The target was a nucleotidyltransferase domain-containing protein from Burkholderiaceae, possibly a single domain of it.

Target sequence: MLKTFGFSEILHDALTPLASEIRLAFVYGSVAQNRDHAGSDVDLMIISDTLTYGQIMAALQPAEQALARPIQVTHYTIKEFLERKQQKHHFIAEVLHHPKLMIIGTEDDIDHTR

Starting antibody Fv: VH: EVKLVESGGDLVKPGGSLKLSCAASGFIFSYYWMSWVRQTPDKRLEWVATIDHDGDEKYYPDSVKGRFTISRDNAKNTLYLQMSSLKSEDTAMYYCARLKDHGFQTFVYWGQGTTVTVSS VL: DIELTQSPSSLTVTAGEKVTMSCKSSQSLRDPNDNKDILTWYQQKPGQPPKLLIYWASLRASGVPDRFTGSGSGRDFTLTISSVQAEDLAVYYCQNYLKGIITFGAGTKLELK

Predicted complex (target, then binder):
């Protein structure tokens, strides 16, 4: 995938005020798989035990404007994320199998999430 | 471009059955929760059903619970609504909708709809 | 058991005017976890499906012009169009989500003189 430095920087900048409360943040879906087109959604996974969906979406409003694309957020606590991984839910398995654009955290953090 | 195309709407008698389909394209279908929402002739909107990514979780209002079943075939990028024991109040335009995310029942993309008429 | 009451049922205004319409809930829509209200606004133009405008009472969806503003909390919510344009002719619906149930208001029809 071509890493779109602009995408990563815009998303990272928007999430910076919340970064200490985010265990993982990464783009998945068509953008991360380099299959997107103009207007494709930006699919963003956020793992946090303390942030709520509303706090996350409020922080992402400037990024949604700058990218001129809808940002779709999947939010899990660490426990919810681990349960989906352990139960081998098809959605999580597909997301984790395909390329991701890391915004906060690393690929190793995904594999070693307790 | 996200595209949702409903089909299968028809004229049916009360007590009848009908299966609606929604063909999805322009996005990775298996990544999103999907819903059916209907609009009755008086233009009121009513939520009908929601299904998660894998079909493990399905949700319905009391008005259709037990009569309607939402399902999906992710290999075919298709959402379904099986309707039975149809009543006149089920007469509506039925929309297929994609949710913004699964923790927030907000309908971001809508199809053009398919019409179901329940009449004797 | 949530009821959403929209008022007025119809509005007729002149292009460029400010428009305000109301959505009132029979129960508080405040999400205790987010301290935010789970209230959505849709626009439906003739012959088209609904289009998302505002979610969580006040957040504009992508591509929605700045002239659309959602406000309010608890039970009382308002959609404001600061300067109505011809393309804003539509029915506007509010929608809530609470305790697994989704409810829509009956709509406010906006017409131009």
């Amino acid at each position: 995938m071509l890493k779109t430095f602009g995408f990563s920087e815009i998303l990272h900048d928007a999430l910076t005020p919340l970064a200490s409360e985010i265990r993982l943040a990464f783009v998945y879906g068509s953008v991360a798989q380099n299959r997107d087109h103009a207007g494709s959604d930006v699919d963003l996974m956020i793992i946090s035990d303390t942030l709520t969906y509303g706090q996350i979406m409020a922080a992402l409003q400037p990024a949604e404007q700058a990218l001129a694309r809808p940002i779709q957020v999947t939010h899990y606590t660490i426990k919810e994320f681990l349960e989906r991984k352990q139960q081998k839910h098809h959605f999580i398995a597909e997301v984790l199998h395909h390329p991701k654009l890391m915004i906060i955290g690393t690929e190793d953090d995904i594999d070693h999430t307790r | 471009e996200v595209k949702l195309v409903e089909s299968g709407g028809d004229l049916v008698k009360p007590g009848g059955s009908l299966k609606l389909s929604c063909a999805a394209s322009g996005f990775i279908f298996s990544y999103y929760w999907m819903s059916w929402v209907r609009q009755t002739p008086d233009k009121r909107l009513e939520w009908v059903a929601t299904i998660d990514h894998d079909g493990d979780e399905k949700y319905y209002p009391d008005s259709v619970k037990g009569r309607f079943t939402i399902s999906r075939d992710n290999a075919k990028n298709t959402l379904y609504l099986q309707m039975s024991s149809l009543k006149s109040e089920d007469t509506a335009m039925y929309y297929c909708a994609r949710l913004k995310d699964h923790g927030f029942q907000t309908f971001v993309y809508w199809g053009q709809g398919t019409t179901v008429t329940v009449s004797s | 058991d949530i009821e959403l009451t929209q008022s007025p049922s119809s509005l007729t205004v002149t292009a460029g005017e400010k428009v305000t319409m109301s959505c009132k809930s029979s129960q508080s829509l405040r999400d205790p976890n987010d301290n935010k209200d789970i209230l959505t606004w849709y626009q439906q133009k003739p012959g088209q499906p609904p289009k998302l405008l505002i979610y969580w009472a006040s957040l504009r969806a992508s591509g929605v012009p700045d002239r659309f503003t959602g406000s309010g909390s608890g039970r009382d919510f308002t959609l404001t169009i600061s300067s109505v344009q011809a393309e804003d002719l539509a029915v506007y619906y509010c929608q809530n989500y609470l305790k697994g149930i989704i409810t829509f208001g009956a709509g406010t029809k906006l017409e131009l003189k």

Numbering is sequential along each chain. All binding outcomes were predicted from modelled complexes, and neither they nor the structures were measured.

The site ran from target Y28, G29 and F91, which met VH CDR-H1, past the acidic D41 and D43, to a helical stretch from Y53 to Q61 that lay mostly against VL. Each design was built on the reference, the best sequence so far, and compared with it.

The VH Y31K + VH D54P + VL S62N substitutions sharply reduced predicted affinity. In CDR-H1, Y31 had rested against target Y28, G29, F91 and V95 and hydrogen-bonded to Q33. D54 in CDR-H2 had touched target H90, and S62 in CDR-L2 target P70. No reliable pose emerged. Exchanging a ring for a charge in a largely nonpolar patch was a plausible cause, as was proline's backbone constraint.

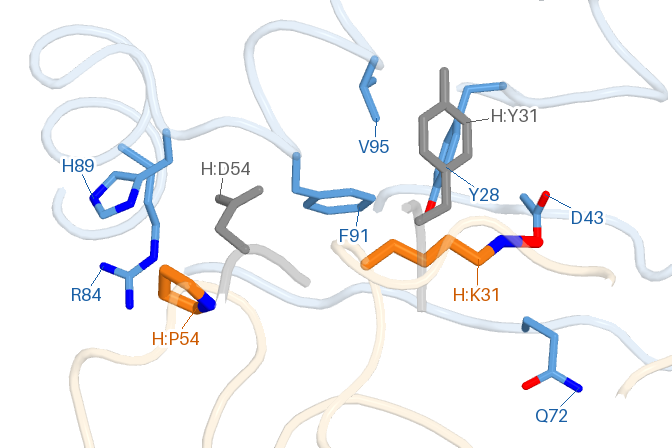
VH Y31K + VH D54P near target Y28, F91 and V95, with old side chains gray, new ones orange and target residues blue. In every panel, a dashed line is a polar contact in that particular model; the text goes by what most predictions agree on, which may be fewer bonds.

Predicted affinity following VH D56T + VH G103Y increased. Position 56 in CDR-H2 made no stable contact before or after. In CDR-H3, G103 had also made none, but tyrosine packed against target Y53 and hydrogen-bonded to the H75 backbone. Nearby, VH K100 gained a salt bridge to target E64, although some contacts elsewhere disappeared, including the VH Y31 bond to Q33. The added ring and hydroxyl were the likelier source of improvement, and this pair became the reference.

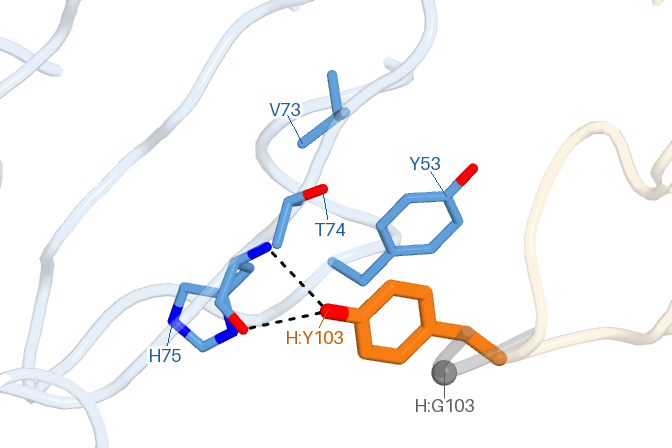
VH G103Y beside target Y53, V73, T74 and H75.

With VL D34L + VL L59F in the binder, predicted affinity fell steeply. D34 in CDR-L1 had hydrogen-bonded to target T52 and the backbone of G54 and Q55, while L59 in CDR-L2 had leaned on target Q61. The complex could not be modelled with confidence. A carboxylate suits exposed backbone amides at the start of a helix, and leucine cannot accept their bonds, which cast suspicion on D34L.

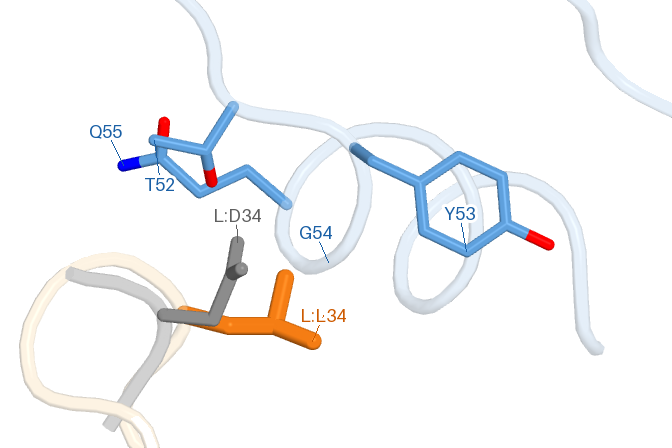
VL D34L, laid onto the reference pose, near target T52, Y53, G54 and Q55.

Modelled engagement by the VH Y103H + VH F104Y variant waned. Histidine kept the packing on target Y53 but lost the bond to the H75 backbone, perhaps through its shorter reach. The neighbouring CDR-H3 ring at 104 stayed on Y53 and exchanged target G54 for M57. New VL contacts did not offset the changes.

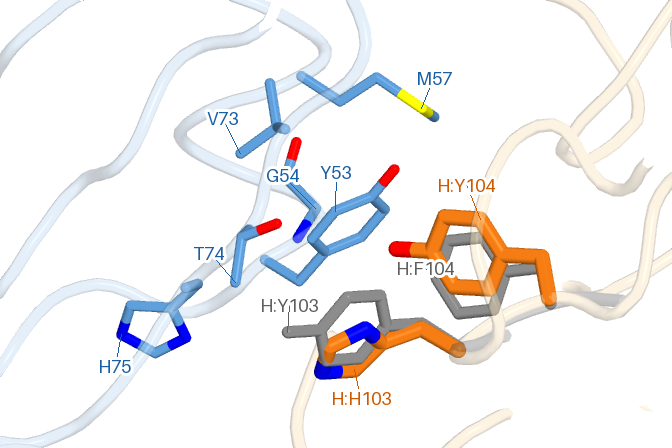
VH Y103H + VH F104Y among target Y53, G54, M57 and H75.

The binding prediction for VL N35D + VL K36L was essentially no change. Neither CDR-L1 residue had held a lasting contact. Aspartate still made none, while leucine reached target G54. That small nonpolar contact brought no evident benefit in this pairing, and the reference stayed.

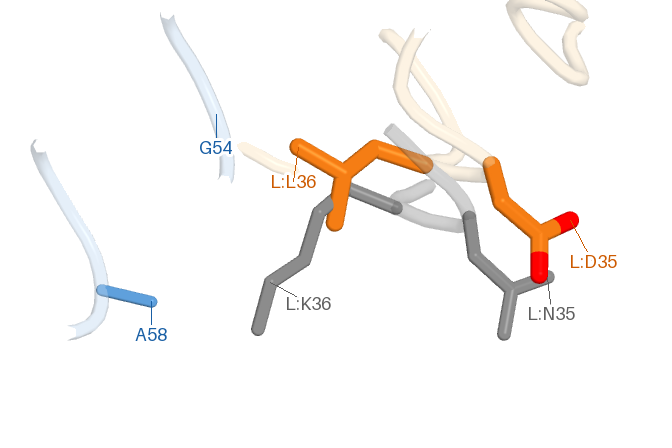
VL N35D + VL K36L near target G54 and A58.

The VH Y31K + VH R98Y + VL Y55H substitutions greatly reduced predicted affinity. Besides Y31 on its nonpolar patch, they replaced R98 in CDR-H3, salt-bridged to target D41, and framework Y55, hydrogen-bonded to target Q61 and E64. No dependable pose remained. Tyrosine cannot supply arginine's charge and histidine is shorter than tyrosine, so any of the substitutions could have mattered.

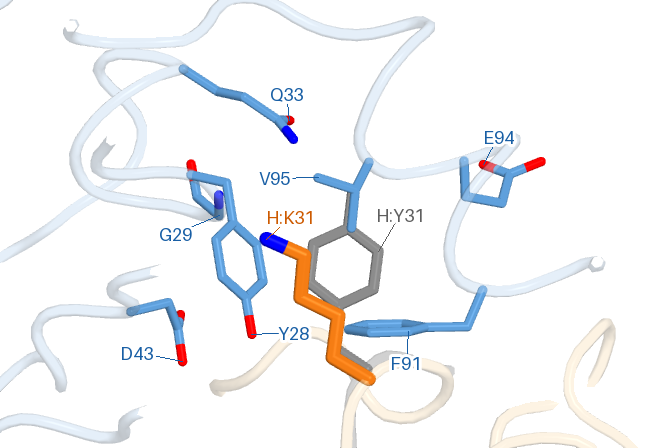
VH Y31K, superposed on the reference pose, near target Y28, G29, F91 and V95.

Computed affinity following VH S30G + VH K100L + VH F104Y decreased. Position 30 in CDR-H1 only grazed target F91 either way, and Y104 contacted target Y53 and G54 as phenylalanine had. L100 made a backbone bond to target Q72 but gave up the E64 salt bridge. VL Y55 also lost its bond to E64, so leaving that carboxylate without these partners probably contributed.

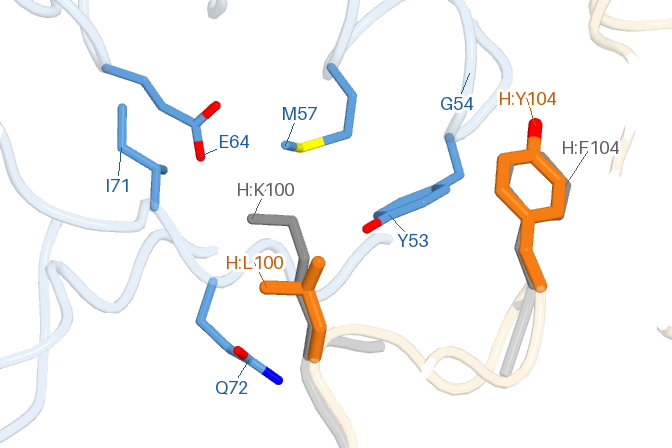
VH K100L + VH F104Y with target Y53, G54, E64 and Q72.

When VH F104N + VL N33D went into the binder, predicted affinity fell. Asparagine still met target Y53 but no longer G54, and VL Y55 again lost its bond to target E64. Position 33 in CDR-L1 merely brushed target T52 in both forms. A small amide probably covered this surface less well than a phenyl ring.

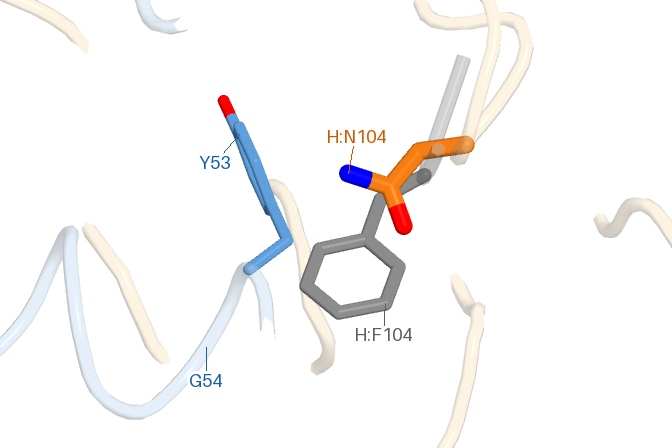
VH F104N beside target Y53 and G54.

Predicted engagement by the VH I28T + VH Y31F + VH L99E variant dropped sharply. I28 in CDR-H1 had packed on target G29, and L99 in CDR-H3 had lightly touched Q72. With no trustworthy pose, the cause stayed open. Phenylalanine kept the ring at 31, so the loss may have come from the missing hydroxyl, reduced packing at 28 or a new charge at the base of CDR-H3.

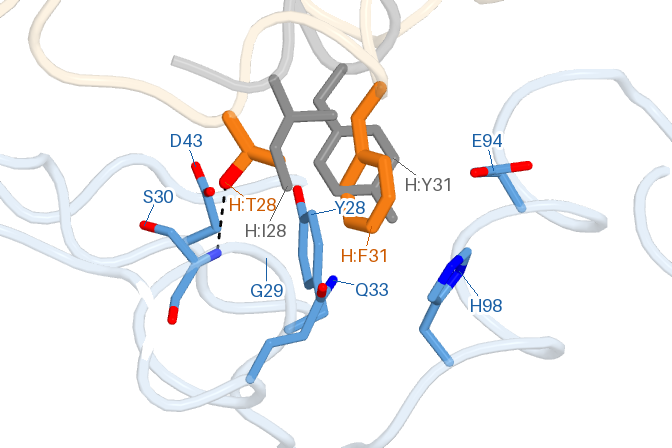
VH I28T + VH Y31F near target Y28, G29, S30 and Q33.

The modelled binding call for VH D54A + VL N33S + VL L59R was a large loss. These residues had lain against target H90, marginally T52, and Q61, respectively, and the variant had no convincing pose. Those modest contacts did not readily explain so large an effect, though arginine put a charge where leucine had met the helix.

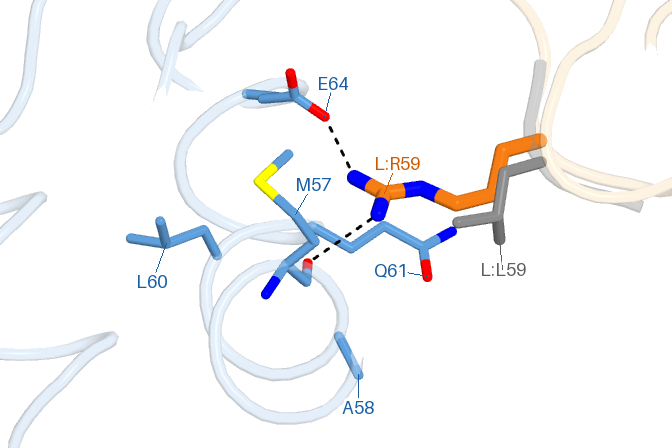
VL L59R near target M57, A58, Q61 and E64.

The VH Y31W + VL S62Q substitutions strongly reduced predicted affinity. Both enlarged a contacting side chain, at the target Y28, F91 and V95 patch and at target P70, respectively. The binder could not be placed reliably. Tryptophan may have fitted the tyrosine's space poorly, but glutamine could not be ruled out.

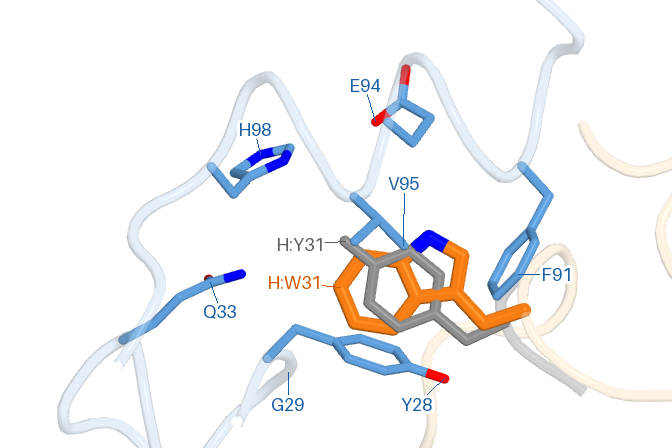
VH Y31W among target Y28, G29, F91 and V95.

Predicted affinity following VH S30A + VL R60L was maintained. Alanine skimmed target F91 as serine had, and leucine in CDR-L2 lost arginine's faint contacts with target Q61 and Q65. Both side chains appeared peripheral, and the reference was unchanged.

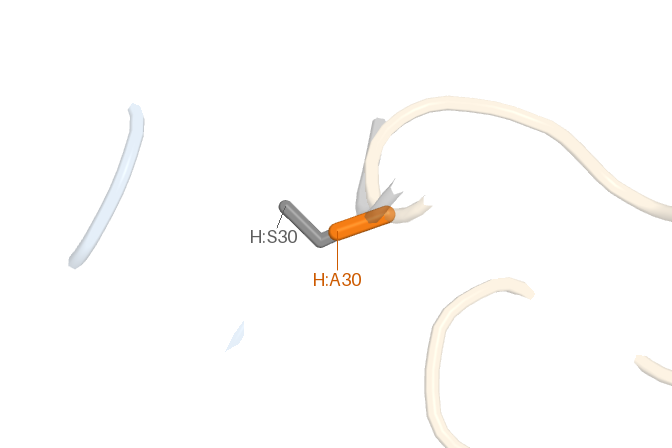
VH S30A, with no target residue close enough to be drawn.

Once the binder carried VH Y31K + VH D54E + VL L59Y, predicted affinity fell heavily. The ring on the target F91 patch was removed again, while the residues facing target H90 and Q61 grew larger. No credible pose resulted. Y31K had now recurred in large losses with different partners, which implicated it without isolating it.

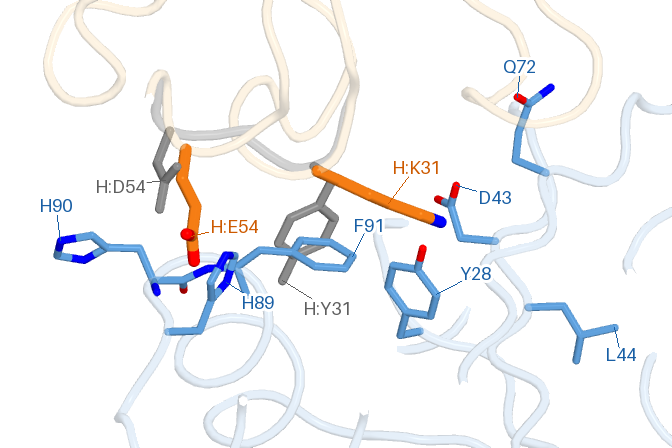
VH Y31K + VH D54E, overlaid on the reference pose, near target Y28, H90 and F91.

Computed engagement by the VH Y103R + VL S62V variant weakened. Valine extended its packing from target P70 to E64, A68 and R69. Arginine stayed against target Y53 but, like histidine, lacked the bond to the H75 backbone. That shared loss suggested that tyrosine's precisely placed hydroxyl mattered more than the broader contact at VL 62.

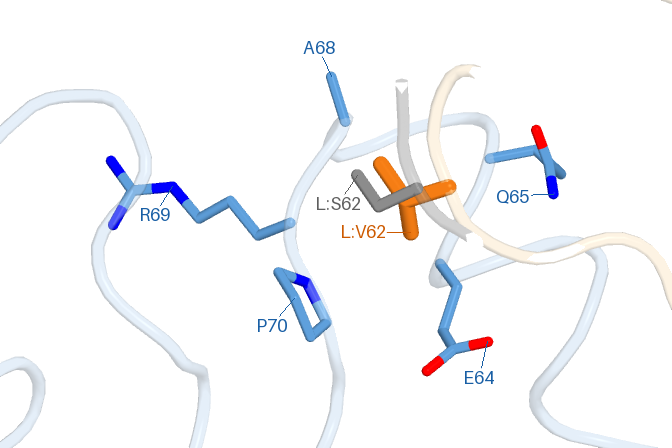
VL S62V beside target E64, A68, R69 and P70.

The binding prediction for VH V108L + VL K36L + VL L59F was a gain, and this design became the reference. In CDR-H3, leucine reached target P70, where valine had made no lasting contact. L36 again met target G54, and F59 covered A58 as well as Q61. The VL R60 backbone gained bonds to target Q61 and Q65, while VH D101 lost its bond to Y53 and VL W56 its contact with G54. Added nonpolar packing probably helped, though no single substitution could be credited. The tolerance of L59F here also pointed to D34L as the cause of their earlier joint loss.

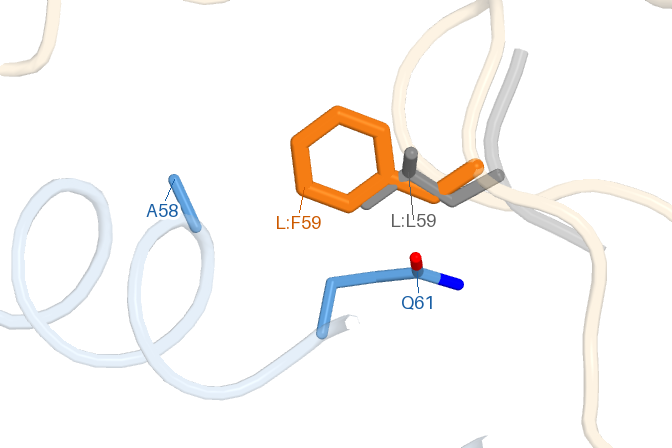
VL L59F against target A58 and Q61.

The best design overall carried VH D56T + VH G103Y + VH V108L + VL K36L + VL L59F. It was predicted to bind far better than the start, with moderate confidence in its modelled interface.

Final sequence: VH: EVKLVESGGDLVKPGGSLKLSCAASGFIFSYYWMSWVRQTPDKRLEWVATIDHDGTEKYYPDSVKGRFTISRDNAKNTLYLQMSSLKSEDTAMYYCARLKDHYFQTFLYWGQGTTVTVSS VL: DIELTQSPSSLTVTAGEKVTMSCKSSQSLRDPNDNLDILTWYQQKPGQPPKLLIYWASFRASGVPDRFTGSGSGRDFTLTISSVQAEDLAVYYCQNYLKGIITFGAGTKLELK

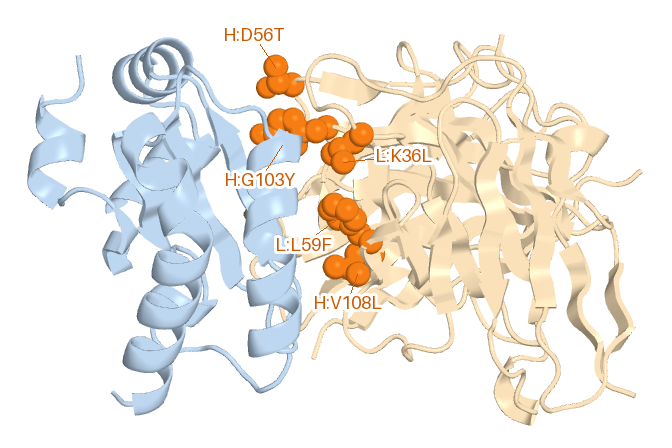
The final complex, with the target pale blue, the binder pale orange and side chains that differ from the start as orange spheres.

The predictions favored aromatic packing around target Y53, with tyrosine at VH 103 reaching the H75 backbone and phenylalanine at VH 104. They also favored keeping tyrosine at VH 31 against target Y28, F91 and V95. The preferred polar partners were aspartate at VL 34 for the start of the helix, arginine at VH 98 for target D41, and lysine at VH 100 with tyrosine at VL 55 for target E64. Larger nonpolar side chains at VH 108 and VL 59, facing target P70 and A58, were favored together with leucine at VL 36.

The changes to avoid were replacing those aromatic residues or removing those polar partners, even when contacts grew elsewhere. Every design altering VH D54 also fared badly in the models, for unclear reasons. Because substitutions always came in groups, each of these preferences remained an inference.